Engineer: The target is an acyl-CoA thioesterase from Aestuariivirga sp.

Target sequence: ESPVSEAKKVETFRGVAYPWHCDSMGHMNTQHYCALFDGATFHFLALLGGPRLLKETKRGWADAKQTIEYRREILSGDLLVVSTAMTRVGRSSIGFRHELTDLEDGELRATSDHVTVHFDLANRVSLPLTADMLSKTKEYLDGHSHPP

Starting minibinder sequence: MSEEEREEFLRFGEEQIDPIRRLFFGNSSKALLKAFVRRLLREVESSDYFSPEQAEIFRELLEREVR

Co-folded model of the target and the binder:
Amino acid sequence: ESPVSEAKKVETFRGVAYPWHCDSMGHMNTQHYCALFDGATFHFLALLGGPRLLKETKRGWADAKQTIEYRREILSGDLLVVSTAMTRVGRSSIGFRHELTDLEDGELRATSDHVTVHFDLANRVSLPLTADMLSKTKEYLDGHSHPP
Amino acid sequence: MSEEEREEFLRFGEEQIDPIRRLFFGNSSKALLKAFVRRLLREVESSDYFSPEQAEIFRELLEREVR
């Protein structure tokens, strides 16, 4: 009904900015941002193919790119939620975006954009996304695939 | 630690519990709450931020939340 489709978001992580995650000014430090995004990435990739199955078949995901943008300071005690959406589906790669928001005011605090590649660990080469992976990625894209 | 120091740390610890309750409000959060608390406990016990006595006090507060 809308002429513009929106990517489907899934909640991939929750956390609290504790005093020991913050610098001397009470602002959350960069290391903790990375920890939140790492957890979200692990959760999101597990939705596409269970880590056990990937390990048993000697397959994995190789990070190609990550870009973090810091929009607004996070203070000690803030309640944090990460939502993740697929941004791109290639032959052997996917792109996805994490949005870190404050649970109470709903405002965006930071984003992390990722590109990762399906990878054969034994032969050290990229692999096409499987049919099962492609089916699961469609659940997290909007109703329109991006053209190549 | 003195009784006064212990009471002060208990107040600090209780202040750190309130965000957890708000973060995990709702039915879907029991398993997630337990996982969150276990991760937090490992961090607290391995960190130089807390003395061993402080870590024990905070452990007791956190374990109360996941019963």

Analyst: Structures and outcomes alike are computed, not measured, with each effect drawn from a comparison of predicted interfaces.

Engineer: With binder phenylalanine 50 to arginine, would the target be held more firmly?

Analyst: No, far less firmly, by prediction. Phe50 sits in a binder loop and packs against the target's Trp20. With arginine, no reliable bound arrangement emerges, possibly because a flexible, charged side chain is a poor substitute for a ring beside tryptophan. The starting design remains the baseline.

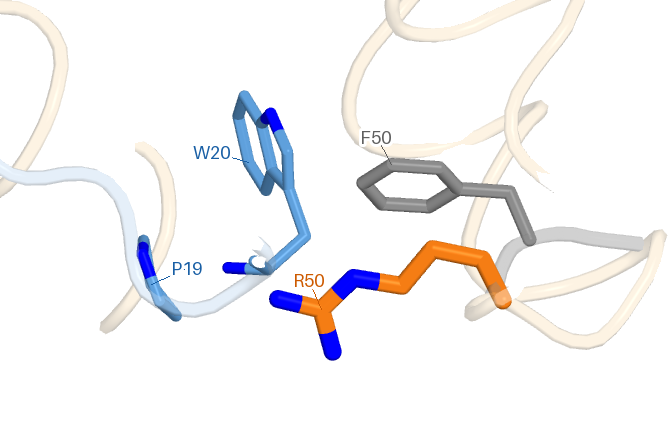
Binder phenylalanine 50 to arginine, with the old side chain gray, the new one orange and target Pro19 and Trp20 blue. These views use one predicted model apiece and draw its polar contacts as dashes; the text counts only contacts that most of the models share.

Engineer: Does glutamine 16 to histidine, in the binder's first helix, leave binding unchanged?

Analyst: No, predicted binding goes down. Gln16 lies against target Tyr18 and Pro19 and has a backbone hydrogen bond to Tyr18. The mutant's placement is uncertain, so I can only suggest that a stiff ring fits less well than a slender amide. Glutamine stays.

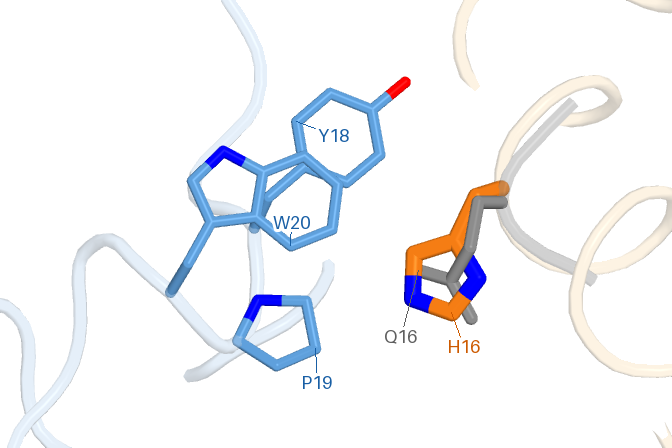
Glutamine 16 to histidine, near target Tyr18, Pro19 and Trp20.

Engineer: Should I prioritize serine 47 to valine in the binder's loop?

Analyst: Yes, predicted binding rises. Serine has no consistent contact with the target, whereas valine rests against its Trp20, and binder Tyr49 also gains contact with target Pro19. A small hydrophobic side chain probably helps cover the tryptophan's broad ring. This mutant becomes the baseline.

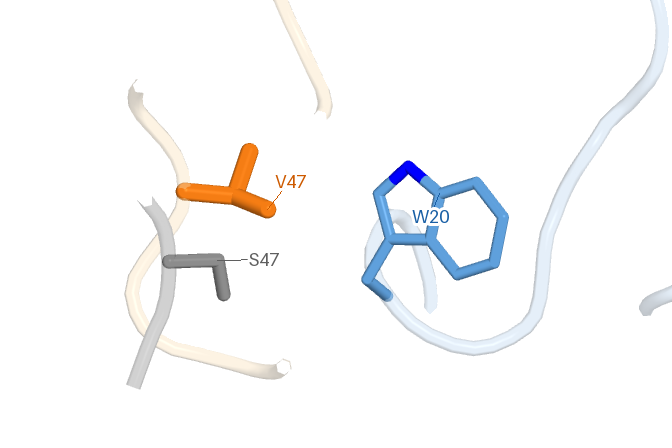
Serine 47 to valine, beside target Trp20.

Engineer: Would phenylalanine 12 to tyrosine give the binder a firmer hold?

Analyst: No, the modelled hold is much weaker. Phe12, in the first helix, packs on target Pro19 and Trp20, and the mutant has no dependable docked position. Tyrosine adds only a hydroxyl, which may lack room or a hydrogen-bonding partner in this nonpolar spot. The baseline keeps Phe12.

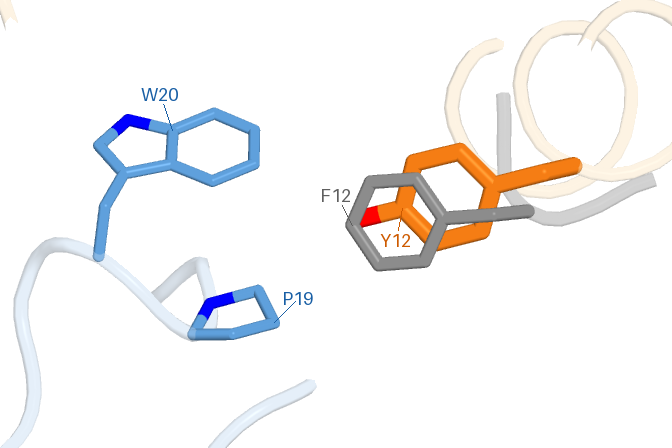
Phenylalanine 12 to tyrosine, beside target Pro19 and Trp20.

Engineer: Is binding the same after phenylalanine 36 to histidine, in the binder's second helix?

Analyst: No, it goes up in the prediction. Phe36 lies against target Arg14 and Gly15, while histidine hydrogen-bonds to target Tyr18 instead. Binder Ile20 gains packing on Tyr18 and binder Leu40 on Trp20, although Gln16 loses its backbone bond. A ring with a polar nitrogen seems to suit the tyrosine. His36 joins Val47 in the baseline.

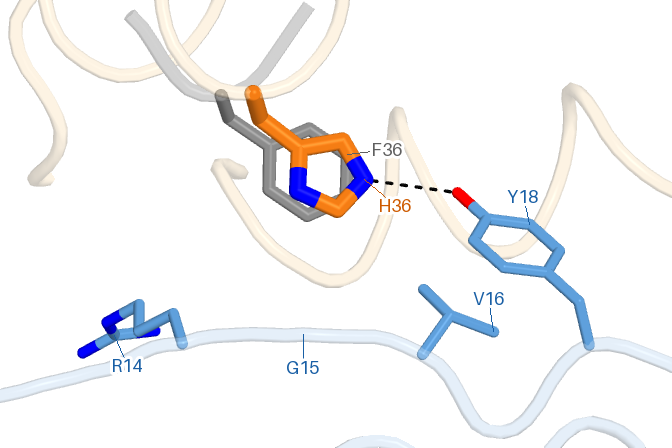
Phenylalanine 36 to histidine, with target Arg14, Gly15 and Tyr18.

Engineer: Is binder glutamine 16 to tryptophan worth prioritizing?

Analyst: No, expected binding falls. Tryptophan touches target Tyr18 and Pro19 just as glutamine does, and binder Glu43 gains a hydrogen bond and packing with Trp20. But binder Phe12 loses both Pro19 and Trp20, and Ile20 loses Tyr18. The bulky ring may displace its neighbors, so Gln16 stays.

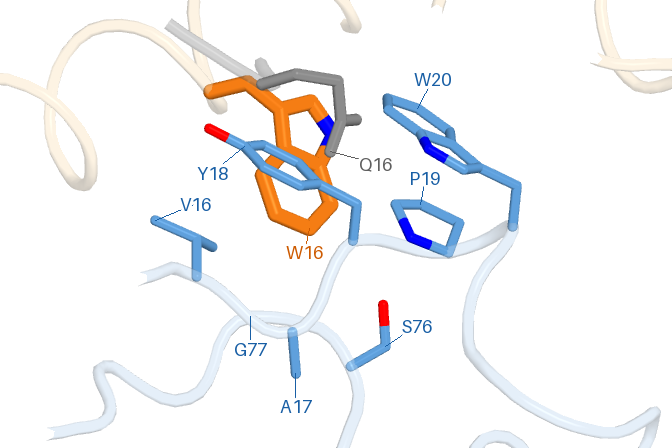
Glutamine 16 to tryptophan, near target Tyr18, Pro19 and Trp20.

Engineer: Would the binder grip more firmly with leucine 23 to phenylalanine?

Analyst: No, the predicted grip is weaker. Leu23, in the first helix, packs on the target's strand residues Arg14, Gly15 and Leu79, with a backbone hydrogen bond to Arg14. Phenylalanine keeps that bond and reaches Val81 and Leu103, but leaves Gly15. Binder Pro19 also loses target Val16, though Glu43 gains a bond to Trp20. Shape seems to matter more than reach, and leucine stays.

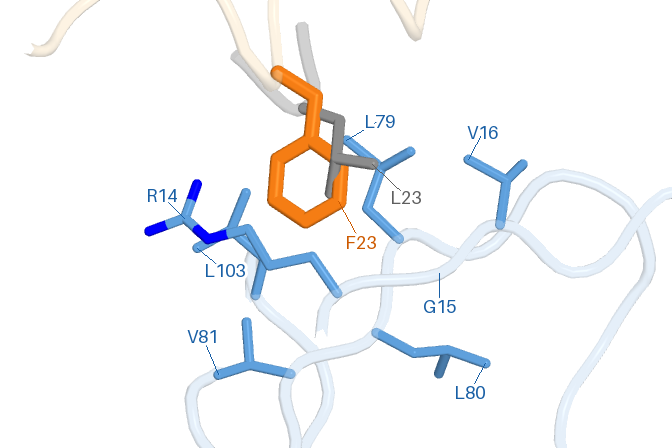
Leucine 23 to phenylalanine, with target Arg14, Gly15, Leu79, Val81 and Leu103.

Engineer: Does binder glutamate 43 to lysine leave binding as it is?

Analyst: No, computed binding drops sharply. From the second helix, Glu43 touches and hydrogen-bonds to target His21. With lysine, the binder cannot be placed with confidence. A carboxylate accepts hydrogen bonds while lysine's charged amine donates them, so the replacement probably removes a partner the histidine needs. The baseline stands.

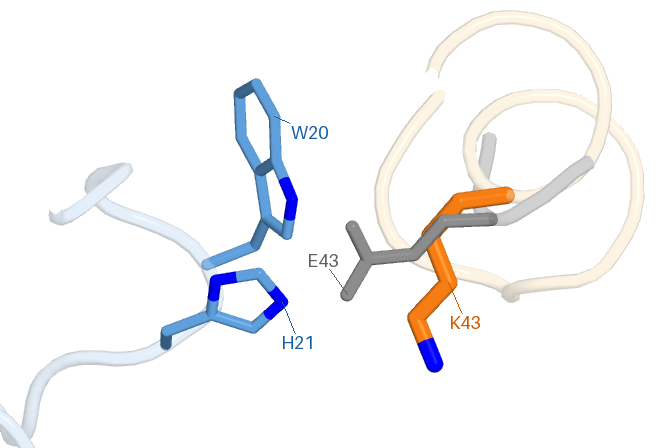
Glutamate 43 to lysine, near target Trp20 and His21.

Engineer: Should isoleucine 20 to phenylalanine, in the binder's first helix, be a priority?

Analyst: No, predicted binding falls a long way. Ile20 packs on target Tyr18, but phenylalanine only grazes Tyr18 and Val16, and binder Leu40 loses target Trp20. The larger, flat side chain apparently cannot settle where the compact, branched one does. Isoleucine is retained.

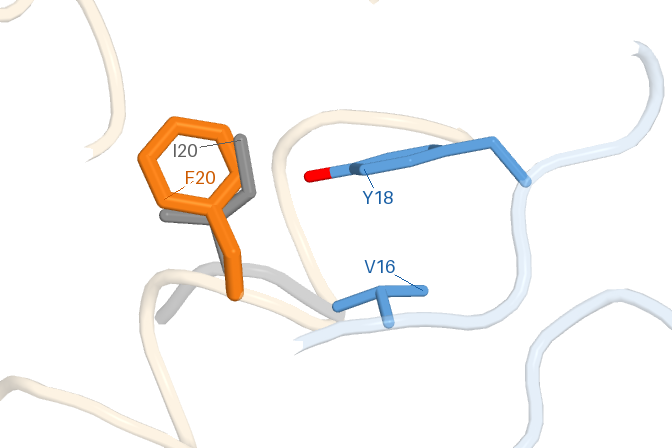
Isoleucine 20 to phenylalanine, near target Val16 and Tyr18.

Engineer: Would binder glutamine 16 to glutamate tighten the hold?

Analyst: No, the modelled hold loosens greatly. Glutamate keeps target Pro19 but loses Tyr18, and binder Phe12 loses Trp20. The size is nearly the same, so the cost may come from putting charge against these rings. Together with histidine and tryptophan, this suggests a preference for a slim, neutral side chain. Gln16 stays.

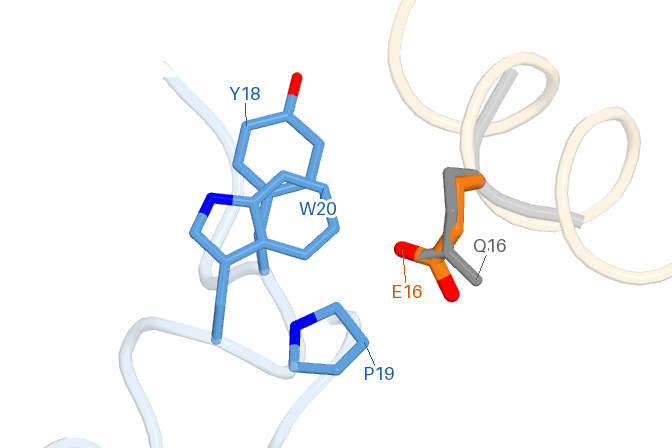
Glutamine 16 to glutamate, near target Tyr18, Pro19 and Trp20.

Engineer: Does leucine 40 to isoleucine, in the binder's second helix, leave binding unchanged?

Analyst: Yes, about unchanged in the prediction. Leucine touches target Tyr18 and Trp20, and isoleucine only Tyr18. The lost contact costs little, perhaps because other binder residues still cover the tryptophan. With no clear gain, the baseline keeps leucine.

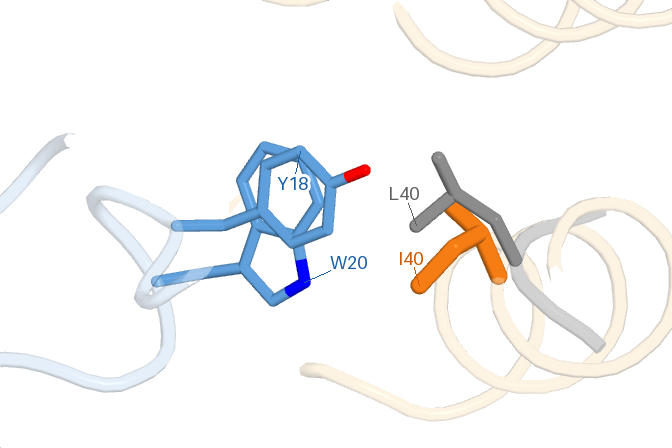
Leucine 40 to isoleucine, beside target Tyr18 and Trp20.

Engineer: Should I favor binder leucine 23 to isoleucine?

Analyst: No, expected binding falls. Isoleucine preserves the backbone bond to target Arg14 and the packing on Arg14, Gly15 and Leu79, and adds Leu103. These contacts don't explain the decline. Branching closer to the backbone may fit the site or the helix less well. Leu23 remains.

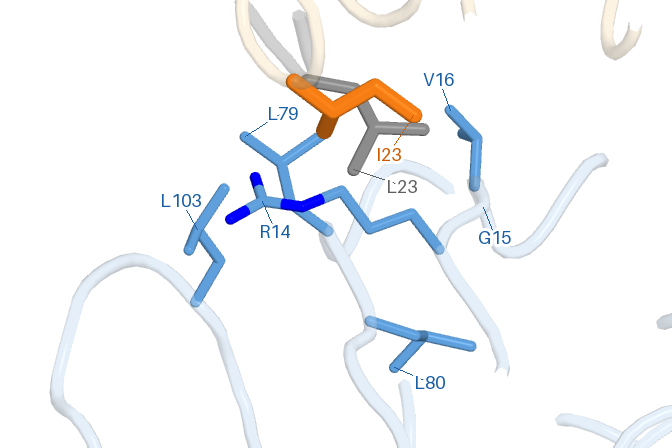
Leucine 23 to isoleucine, with target Arg14, Gly15, Leu79 and Leu103.

Engineer: With proline 19 to leucine in its first helix, would the binder hold on more firmly?

Analyst: Yes, far more firmly, by prediction. The proline touches only target Val16, while leucine also reaches Gly77 and Leu79. Binder Glu43 gains a hydrogen bond to Trp20 but stops packing on His21, and Gln16 loses target Pro19. Leucine probably fills a hydrophobic patch better, and removing proline may also steady the helix. Leu19 enters the baseline.

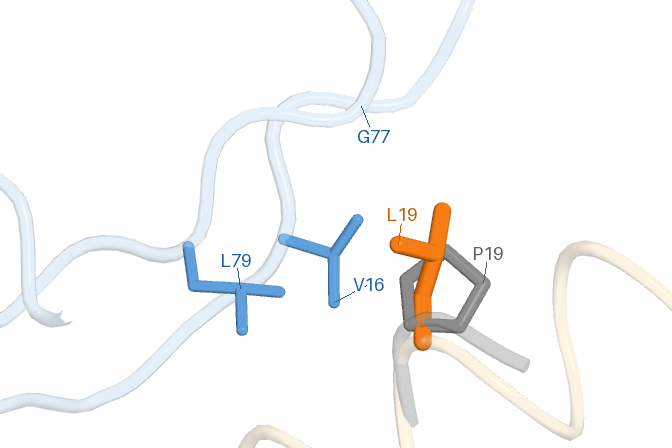
Binder proline 19 to leucine, with target Val16, Gly77 and Leu79.

Engineer: Is binding unaffected by binder leucine 23 to glutamine?

Analyst: No, predicted binding goes down. Glutamine keeps leucine's contacts and adds hydrogen bonds to target Arg14 and to the backbone of Gly15 and Leu80. Those may not repay the cost of stripping water from an amide. Since phenylalanine and isoleucine also fall short, leucine's shape and nonpolar character both seem to count, and it stays.

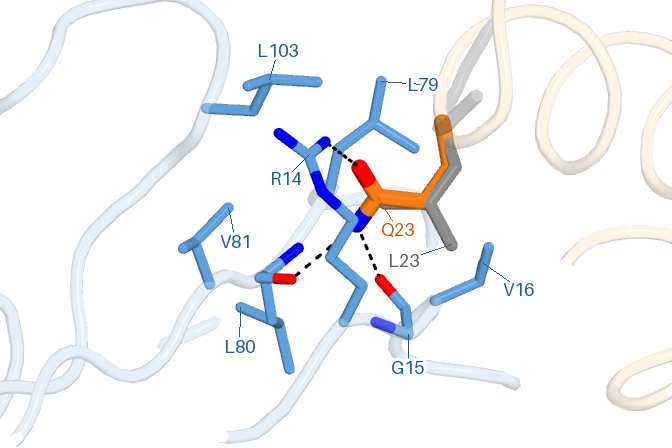
Leucine 23 to glutamine, with target Arg14, Gly15, Leu79 and Leu80.

Engineer: Should I prioritize binder histidine 36 to phenylalanine, restoring the original residue?

Analyst: No, computed binding falls steeply. The hydrogen bond to target Tyr18 gives way to packing on Gly15, and binder Phe24 loses target Arg14. Histidine is thus favored both with and without Leu19, which supports a role for its polar contact. The baseline keeps His36.

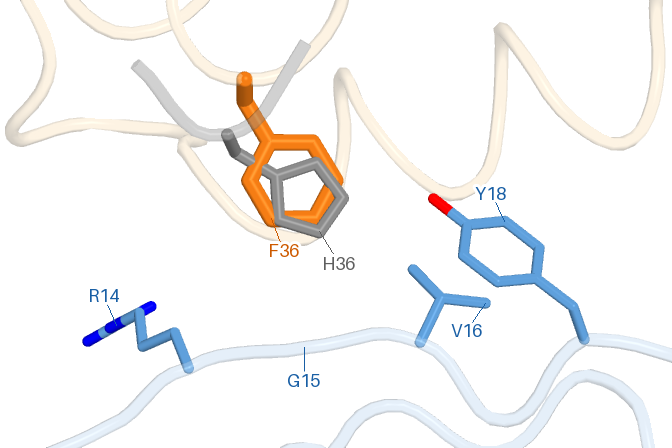
Histidine 36 to phenylalanine, with target Arg14, Gly15 and Tyr18.

Engineer: Would glutamate 63 to arginine, in the binder's third helix, make the hold firmer?

Analyst: No, the predicted hold is about as firm as before. Neither side chain makes lasting contact with the target, which is probably why reversing the charge matters so little. The replacement is not carried forward.

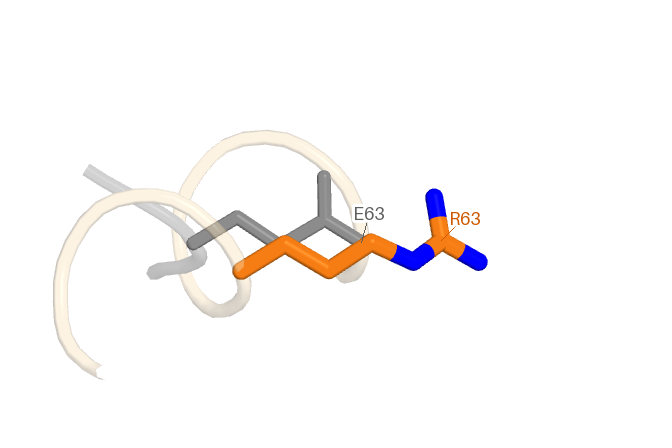
Glutamate 63 to arginine, with no target residue near enough to draw.

Engineer: Does binder glutamate 43 to arginine leave binding unchanged?

Analyst: No, modelled binding goes down. In this baseline, Glu43 hydrogen-bonds to both Trp20 and His21 of the target. Arginine makes no stable contact, and binder Leu40 loses Trp20. As with lysine, a positive donor seems unable to stand in for an acceptor facing these ring nitrogens. Glu43 stays.

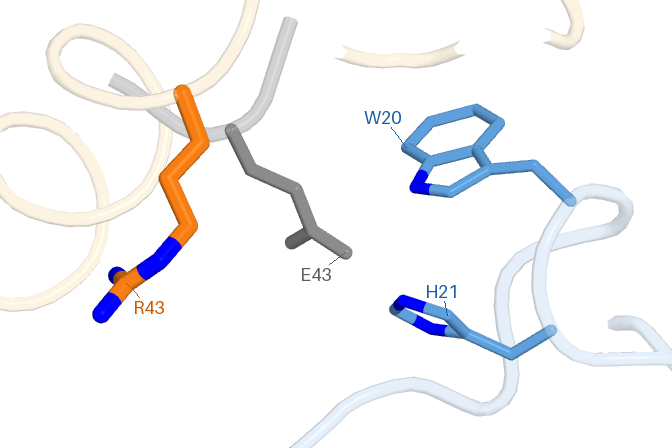
Glutamate 43 to arginine, near target Trp20 and His21.

Engineer: Which design comes out best overall?

Analyst: The one combining serine 47 to valine, phenylalanine 36 to histidine and proline 19 to leucine. It is predicted to bind far better than the start, with a confidently modelled interface.

Final sequence: MSEEEREEFLRFGEEQIDLIRRLFFGNSSKALLKAHVRRLLREVESVDYFSPEQAEIFRELLEREVR

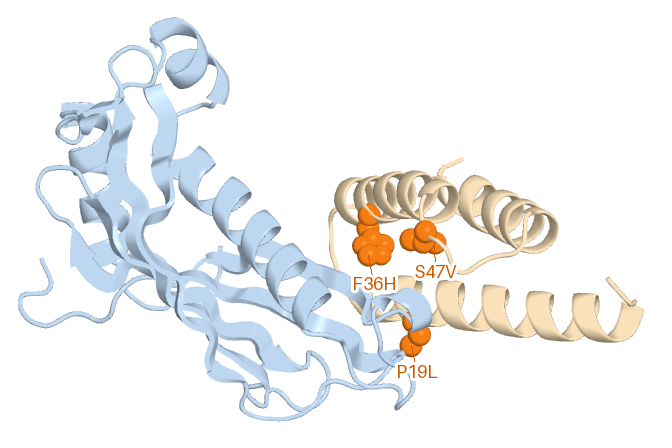
The final complex, with the target pale blue, the binder pale orange and the side chains that differ from the start as orange spheres.

Engineer: What does this target want from a binder?

Analyst: The predictions favor a hydrophobic cradle around the target's Trp20, formed by binder Phe12, Leu40, Val47, Tyr49, Phe50 and Phe58. They also favor binder leucines at 19 and 23 against the target's strands, around Arg14 to Val16 and Leu79.

The favored polar partners are binder His36 for target Tyr18, and binder Glu43 for Trp20 and His21. Binder Arg22 forms a salt bridge with target Glu104 and Phe24 touches Arg14, though neither is tested by replacement.

On the binder, the predictions argue against positive charge at 43 or 50, a hydroxyl on the ring at 12, and phenylalanine at 20 or 36. Position 16 does best with slim, neutral glutamine, while 40 tolerates isoleucine and 63 tolerates a charge reversal. Position 23 shows that extra contacts or hydrogen bonds need not improve predicted binding when leucine already fits.